The site on this DUF6922 domain-containing protein poses a problem of mixed chemistry. Methionine, leucine and aromatic side chains offer a greasy surface, but lysines and acidic residues lie among them. A binder has to cover the nonpolar area without stranding a charge away from water or a partner. Every structure and binding outcome here comes from computational prediction, not experiment.

The target sequence is: MNDKNISPKDFSPHLFWDVDVATLDFEKHKIFVIRRVMEYGKLNDWHLLKSRFSMDEIKEAIISARSMDPKVVSFMSLLTNVPKESFRCYTNQQSTPTFYGY

The starting design, a helical minibinder of 77 residues, is: GKSDKEIAEEFIEELEKAAEEAVKNPKKLKKLKKLARKYEELLSEMLKDDSSKEIIEEAFFRIKLIENKYKEKKKNN

Modelled complex:
């Protein structure tokens, strides 16, 4: 479900402290916006995010992240039924030296 | 027994109290961290029921809010 009427200005201003919100483009900066909401958002920011982006888009932004708060990974894993092992940052945090190369 | 919503609300209240204590007394930070880990474990248990999804979303973002408030107060001290 994509509500194209939602704009970066609708989100909590603390999320985008380091950029000019007027320059954000949800198509070009989708991953940045999603990751900021997952790391620092409030509940209303999460509702806006789900209204603007599909759960698949949100999931993929976190799966591909090189670094992410472990609580965010656990949360997305639980919500989407994707194993934590599928998340890039979870694999990077493992130090098990098995046939996986760690 | 208690509903999933009642369980989540009780843990959020405990976390909020522990966060306030940790701001006042840094030695209490260990208790806050223990409660946060315990809460994550209980959230994974509650996701067995799709009706708990909204409760889990609310709990997650309230935990993150508590942590951010703690970080902000530590920066101002």
């Amino acid at each position: 479900m994509n509500d194209k009427n939602i704009s970066p200005k609708d989100f909590s201003p603390h999320l985008f402290w380091d950029v000019d919100v007027a320059t954000l483009d949800f198509e070009k900066h989708k991953i940045f916006v999603i990751r900021r909401v997952m790391e620092y958002g409030k509940l209303n920011d999460w509702h806006l995010l789900k209204s603007r982006f599909s759960m698949d888009e949100i999931k993929e932004a976190i799966i591909s992240a090189r670094s992410m708060d472990p609580k965010v990974v656990s949360f997305m894993s639980l919500l989407t039924n994707v194993p934590k092992e599928s998340f890039r940052c979870y694999t990077n945090q493992q130090s098990t030296p098995t046939f996986y190369g760690y | 027994g208690k509903s999933d919503k009642e369980i989540a609300e009780e843990f959020i209240e405990e976390l909020e109290k522990a966060a306030e204590e940790a701001v006042k007394n840094p030695k209490k930070l260990k208790k806050l961290k223990k409660l946060a880990r315990k809460y994550e474990e209980l959230l994974s248990e509650m996701l067995k029921d799709d009706s708990s999804k909204e409760i889990i979303e609310e709990a997650f973002f309230r935990i993150k809010l508590i942590e951010n408030k703690y970080k902000e107060k530590k920066k101002n001290n």

It meets the target with its second and third helices. Each round changes the parent sequence, the best design so far, and is compared with it.

## Round 1

Changing K to R at position 64, in helix 3, gives a poorer predicted binder. The lysine forms a salt bridge with target D69 and lies against E39. Arginine keeps the E39 contact but trades the salt bridge for hydrogen bonds to the backbone of target V37, M38 and E39. These apparently do not repay the lost charge pairing, and K64 stays.

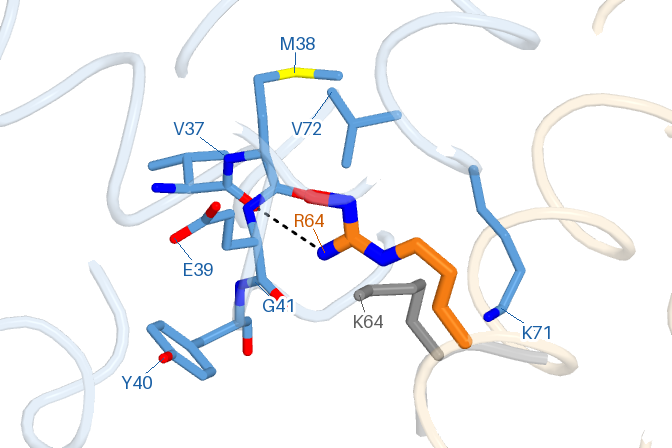
K to R at position 64 near target V37, M38 and E39, with the old side chain gray, the new one orange and target residues blue. Only one of the repeated predictions is pictured each time, with dashes for its possible hydrogen bonds; the text follows the consensus of the predictions, so the two can differ.

## Round 2

E to Q at position 57 and F to T at position 60 together bring a large predicted loss, with no reliable binding pose. In the parent, E57 hydrogen-bonds to target W46, touches F75 and pairs with K50, while F60 rests on target M38, K71, V72 and F75. Glutamine lacks the charge and threonine the ring, so either could be responsible. Neither is kept.

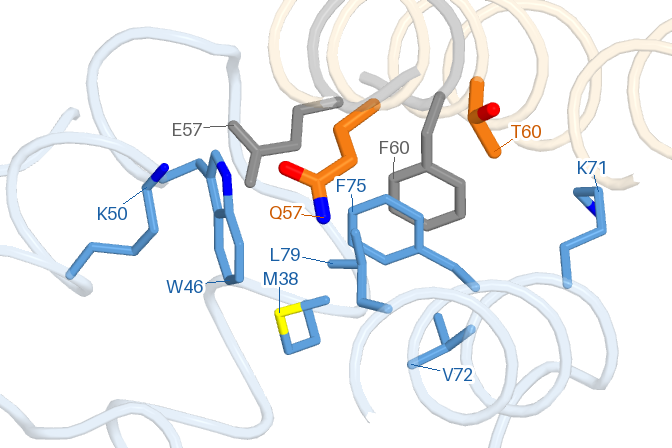
E to Q at 57 and F to T at 60, overlaid on the parent pose near target W46, K50 and F75.

## Round 3

With F to I at position 60 alone, predicted binding is greatly reduced. The binder no longer docks convincingly. Isoleucine is hydrophobic but short and branched, and probably cannot span target M38, V72 and F75 as a flat ring does. F60 remains.

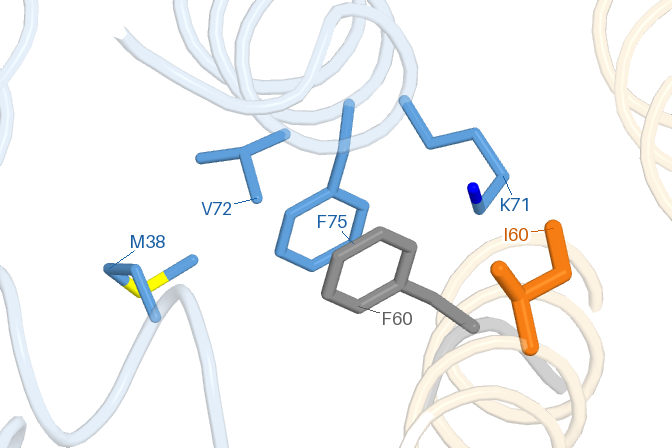
F to I at 60, overlaid on the parent pose near target M38, K71, V72 and F75.

## Round 4

E to F at position 58, with F to M at position 60, makes a much poorer predicted binder. E58 normally touches target L43, a plausible neighbor for a ring, but the variant's placement is too uncertain to show such a contact. Flexible methionine may fill the F60 site poorly, though the two effects cannot be separated. Both changes are dropped.

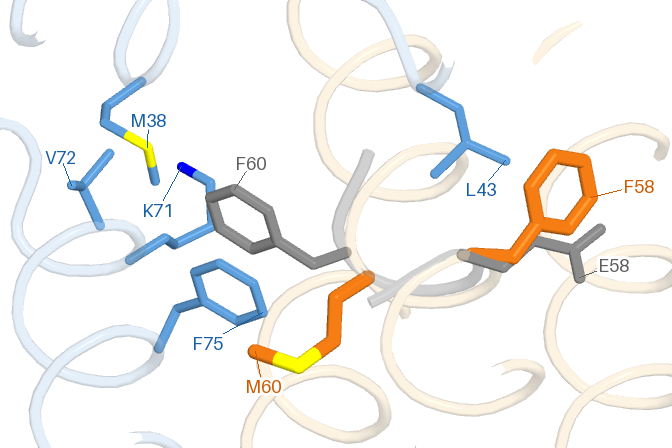
E to F at 58 and F to M at 60, overlaid on the parent pose near target M38, L43 and F75.

## Round 5

E to Y at position 67 leaves predicted binding about the same. The glutamate forms a salt bridge with target K71 but sits near the like-charged D69. Tyrosine gives up both the attraction and the repulsion, and leans on target K71 and F99. The pose shifts: binder E58 gains a hydrogen bond to target H47, while E57 loses its bond to W46. The trades seem to cancel, and the parent stands.

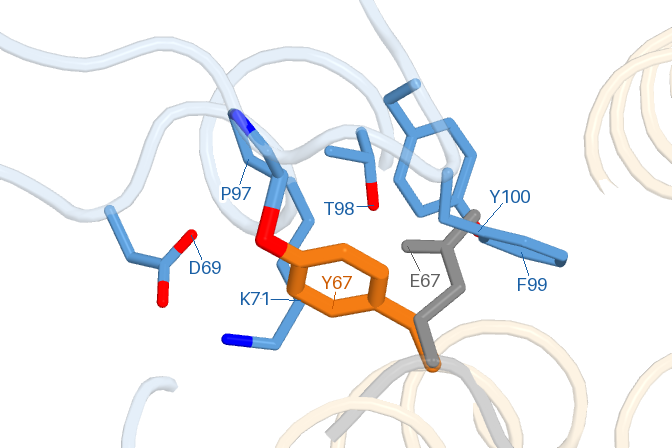
E to Y at 67 near target D69, K71 and F99, with the old binder overlaid on the new pose.

## Round 6

A large predicted loss follows from E to A at position 67. No dependable pose emerges. Alanine offers target K71 neither glutamate's charge nor tyrosine's broad surface, which suggests that this position needs some way of engaging the lysine. E67 is retained.

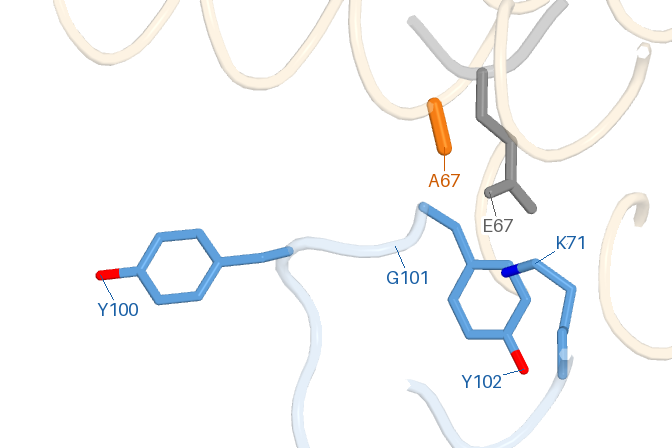
E to A at 67 near target K71, Y100 and Y102.

## Round 7

Combining E to P at position 57 with F to M at position 60 sharply reduces predicted binding. The model cannot place the binder with confidence. Proline cannot replace the polar contacts to target W46 and K50, and it tends to disrupt helices. The ring at 60 is missing too, so the cause is ambiguous. The parent is unchanged.

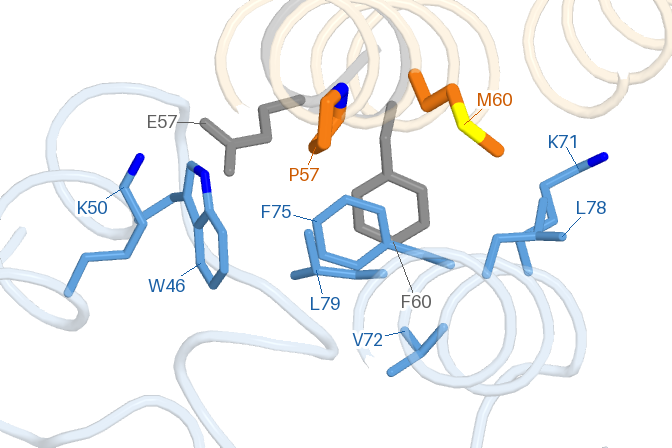
E to P at 57 and F to M at 60 near target W46, K50, V72 and F75.

## Round 8

E to D at position 57 and F to Y at position 60 yield a far poorer predicted binder. Although both are conservative, no trustworthy pose results. Aspartate may be too short to serve both target W46 and K50, and tyrosine may push a hydroxyl into the nonpolar patch around M38 and V72. Neither is carried forward.

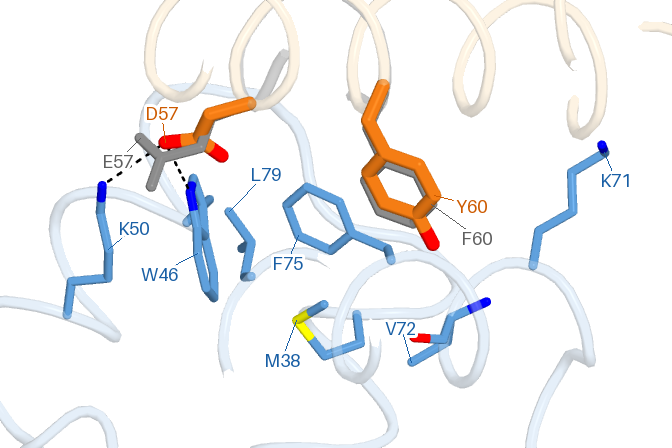
E to D at 57 and F to Y at 60 near target M38, W46, K50 and V72.

## Round 9

I to V at position 56, with K to M at position 64, gives a predicted gain. The smaller valine loses isoleucine's contact with target F75. Methionine gives up the D69 salt bridge and settles against target K71 and V72. Elsewhere, binder L47 reaches target L79, while F60 leaves target K71 and F61 leaves F75.

Position 64 may favor nonpolar packing over charge, which would also fit the arginine result, but the two changes share the credit. Both enter the parent sequence.

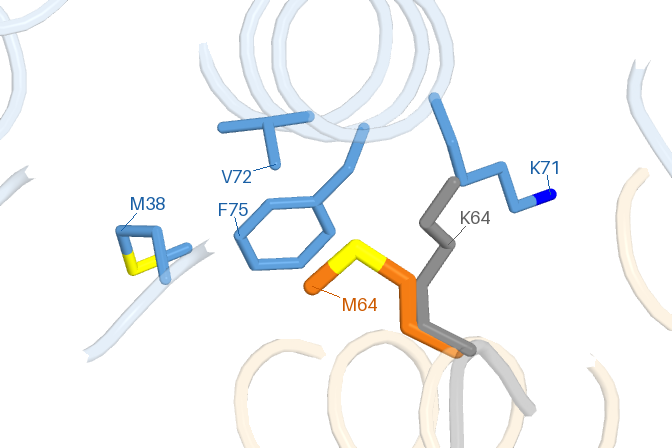
K to M at 64 near target M38, K71, V72 and F75, with the old binder overlaid on the new pose.

## Round 10

Predicted binding is reduced by F to W at position 60 together with R to E at position 62. Position 62 makes no lasting target contact either way. Tryptophan keeps the contact with target F75, extends to S74 and Y100, and hydrogen-bonds to the backbone of target K71. However, binder F61 swaps target M38 for F75, and the binder's own K71 approaches the like-charged target K71. The larger ring may disturb its neighbors' fit. Both changes are set aside.

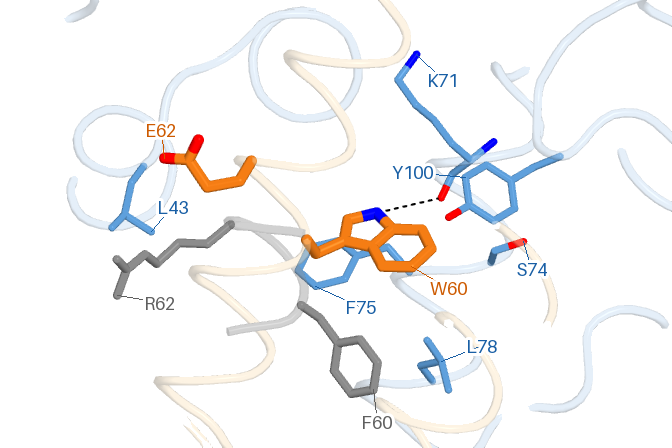
F to W at 60 and R to E at 62, with target K71, S74, F75 and Y100.

## Round 11

V to I at position 56 and L to S at position 65 produce a predicted loss. Isoleucine regains target F75, while serine loses leucine's faint contact with target G41. The pose moves, separating binder L47 from target L79 and binder E67 from its packing against target K71 and F99. That shift, or serine's weak helix preference, could explain the result. The parent keeps V56 and L65.

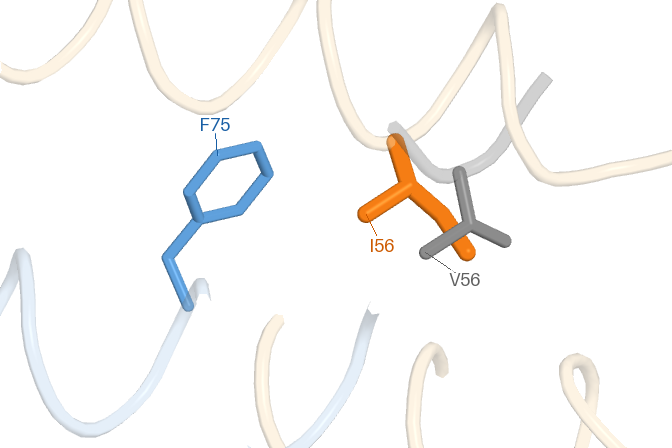
V to I at 56 beside target F75, with the old binder overlaid on the new pose.

## Round 12

L to A at position 65 makes a better predicted binder. Leucine only grazes target G41, and alanine has no persistent target contact, so the contacts do not explain the gain. Alanine may shed unneeded bulk while supporting the helix better than serine would. A65 joins the parent sequence.

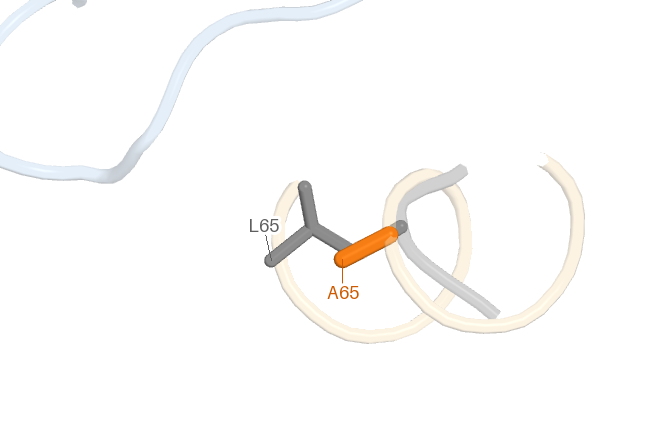
L to A at 65, with the old binder overlaid on the new pose and no target residue close enough to draw.

## Round 13

In helix 2, K to L at position 33 and Y to D at position 39 cause a large predicted loss. Position 33 moves its contact from target Y100 to Y102. Y39 lies against target K71 and hydrogen-bonds to its backbone, whereas aspartate does neither. Binder E40, S44 and K53 also lose their contacts with target S74, L78 and L79, respectively. Removing the tyrosine is the likelier cause, though it is not tested alone. Neither change is adopted.

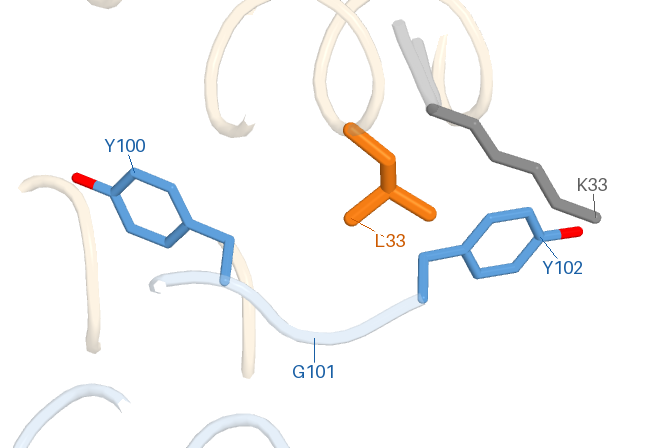
K to L at 33 near target Y100 and Y102, with the old binder overlaid on the new pose.

## Round 14

With A to L at position 36 and E to D at position 67, predicted binding is improved. Alanine at 36 touches target Y100, whereas leucine packs against Y102 at the target's C terminus. Aspartate loses target F99 and remains near D69, but keeps the salt bridge to target K71 and adds a hydrogen bond to Y102. The pair seems to hold that tyrosine from two helices, one by packing and one by polar contact. Both changes are carried forward.

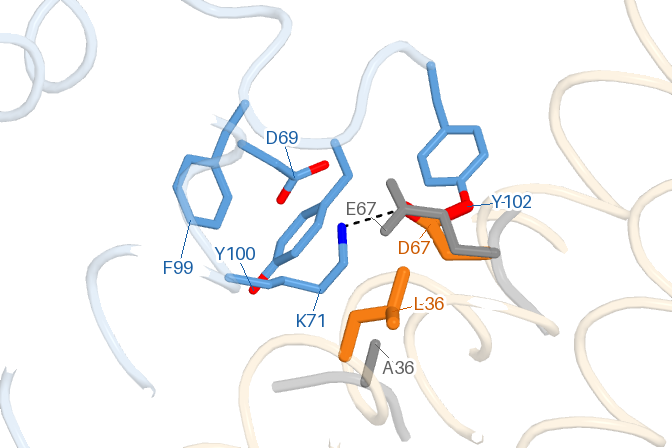
A to L at 36 and E to D at 67 near target D69, K71, Y100 and Y102.

## Round 15

The variant with L to I at position 36 and N to Q at position 68 is a poorer predicted binder. Glutamine, like asparagine, hydrogen-bonds to the backbone of target E39 and touches Y40. Isoleucine loses target Y102 and only brushes target K71. Its branch close to the backbone may deny it leucine's reach, making it the more likely source of the loss. L36 and N68 stay.

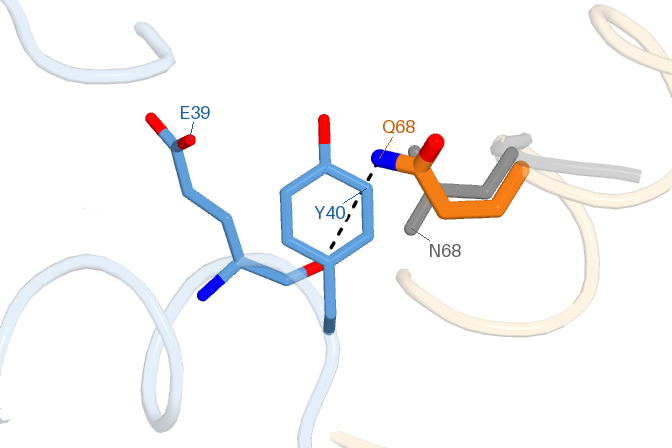
N to Q at 68 beside target E39 and Y40.

## Round 16

Predicted binding is essentially unchanged by L to Y at position 32 and R to A at position 37. Position 37 stays clear of the target. Tyrosine at 32 loses leucine's contact with target Y102, and binder L36 and D67 let go of it too. In exchange, L36 meets target K71 and binder E40 meets S74. The Y102 contacts therefore appear replaceable. The parent is retained.

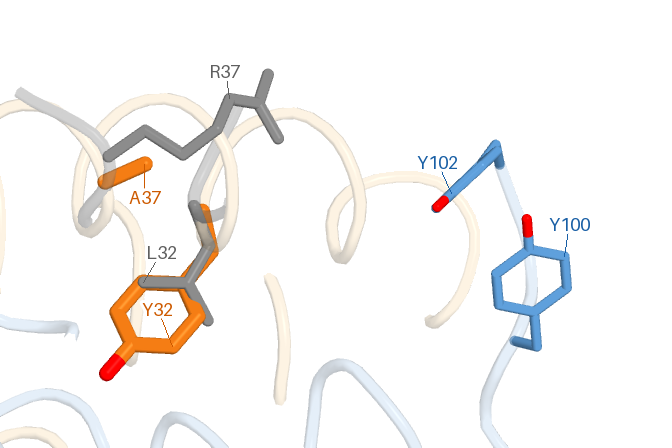
L to Y at 32 and R to A at 37, with target Y100 and Y102.

## Round 17

Y to L at position 39, paired with S to D at position 44, results in a predicted loss. Leucine loses both the packing on target K71 and the hydrogen bond to its backbone, as aspartate does in round 13. D44 still touches target L78, but now sets a charge against a nonpolar side chain. Either change could contribute, and both are discarded.

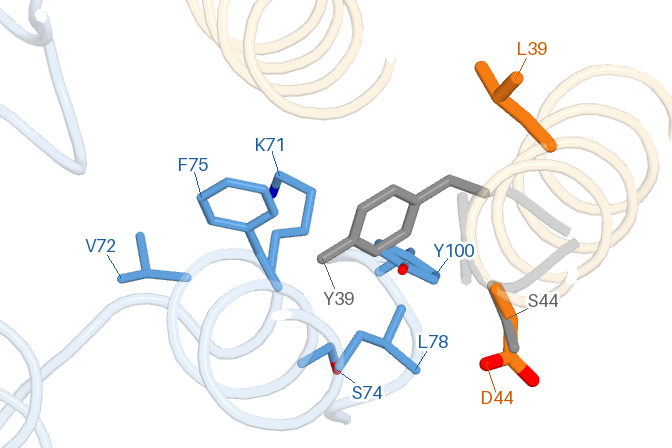
Y to L at 39 and S to D at 44 near target K71, S74 and L78.

## Round 18

E to K at position 20 and E to D at position 57 greatly reduce predicted binding. Position 20, in helix 1, has no stable target contact before or after. Aspartate keeps the salt bridge to target K50 and touches L79, but loses F75 and both the hydrogen bond and the packing with W46. Binder K53 also leaves target L79. Glutamate's length appears to matter beyond its charge, although an indirect effect of K20 remains possible. Neither change is kept.

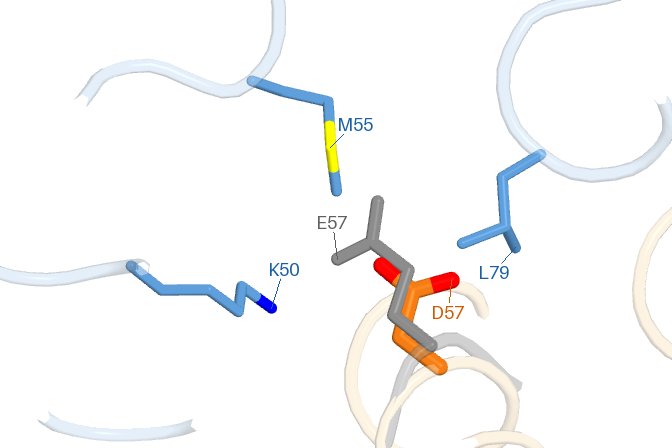
E to D at 57 near target K50, M55 and L79, with the old binder overlaid on the new pose.

## What the predictions favor

The best design is the one from round 14, a far better predicted binder than the start, with a confidently modelled interface. It carries L36, V56, M64, A65 and D67.

Its sequence is: GKSDKEIAEEFIEELEKAAEEAVKNPKKLKKLKKLLRKYEELLSEMLKDDSSKEIVEEAFFRIMAIDNKYKEKKKNN

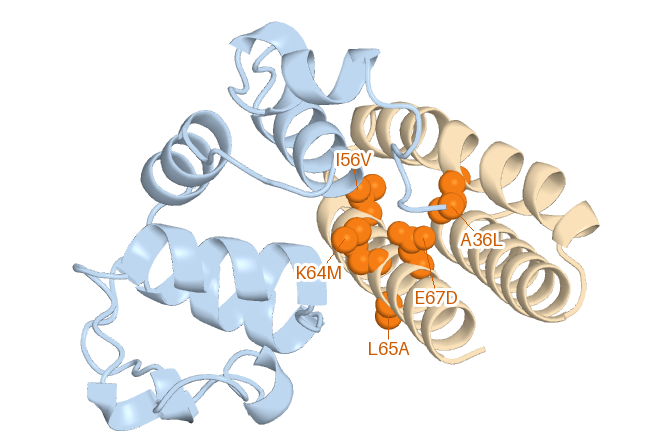
The whole final complex, with the target pale blue, the binder pale orange and side chains that differ from the start as orange spheres.

The predictions favor an aromatic core on helix 3. Binder F60 covers target M38, V72 and F75, and no tested replacement matches it, with isoleucine giving the most direct evidence. Binder F61, never varied, covers target M38 and W46. Beside them, glutamate at 57 has the length to reach both target W46 and K50, although it is only ever changed alongside another position.

Target K71 is a second focus. The favored arrangement surrounds it with tyrosine at binder position 39, methionine at 64 and a side chain at 67 that supplies either a negative charge or a broad packing surface. At the edges, binder L47 covers target L78 and L79, and alanine suffices at 65. Binder L36 and D67 engage target Y102, though these contacts seem less essential.

The predictions argue against arginine at 64, alanine at 67 and isoleucine at 60. With less certainty, because the changes come in pairs, they also discourage other replacements for F60, shortening or neutralizing E57, removing Y39, isoleucine at 36 and a charge at 44 against target L78.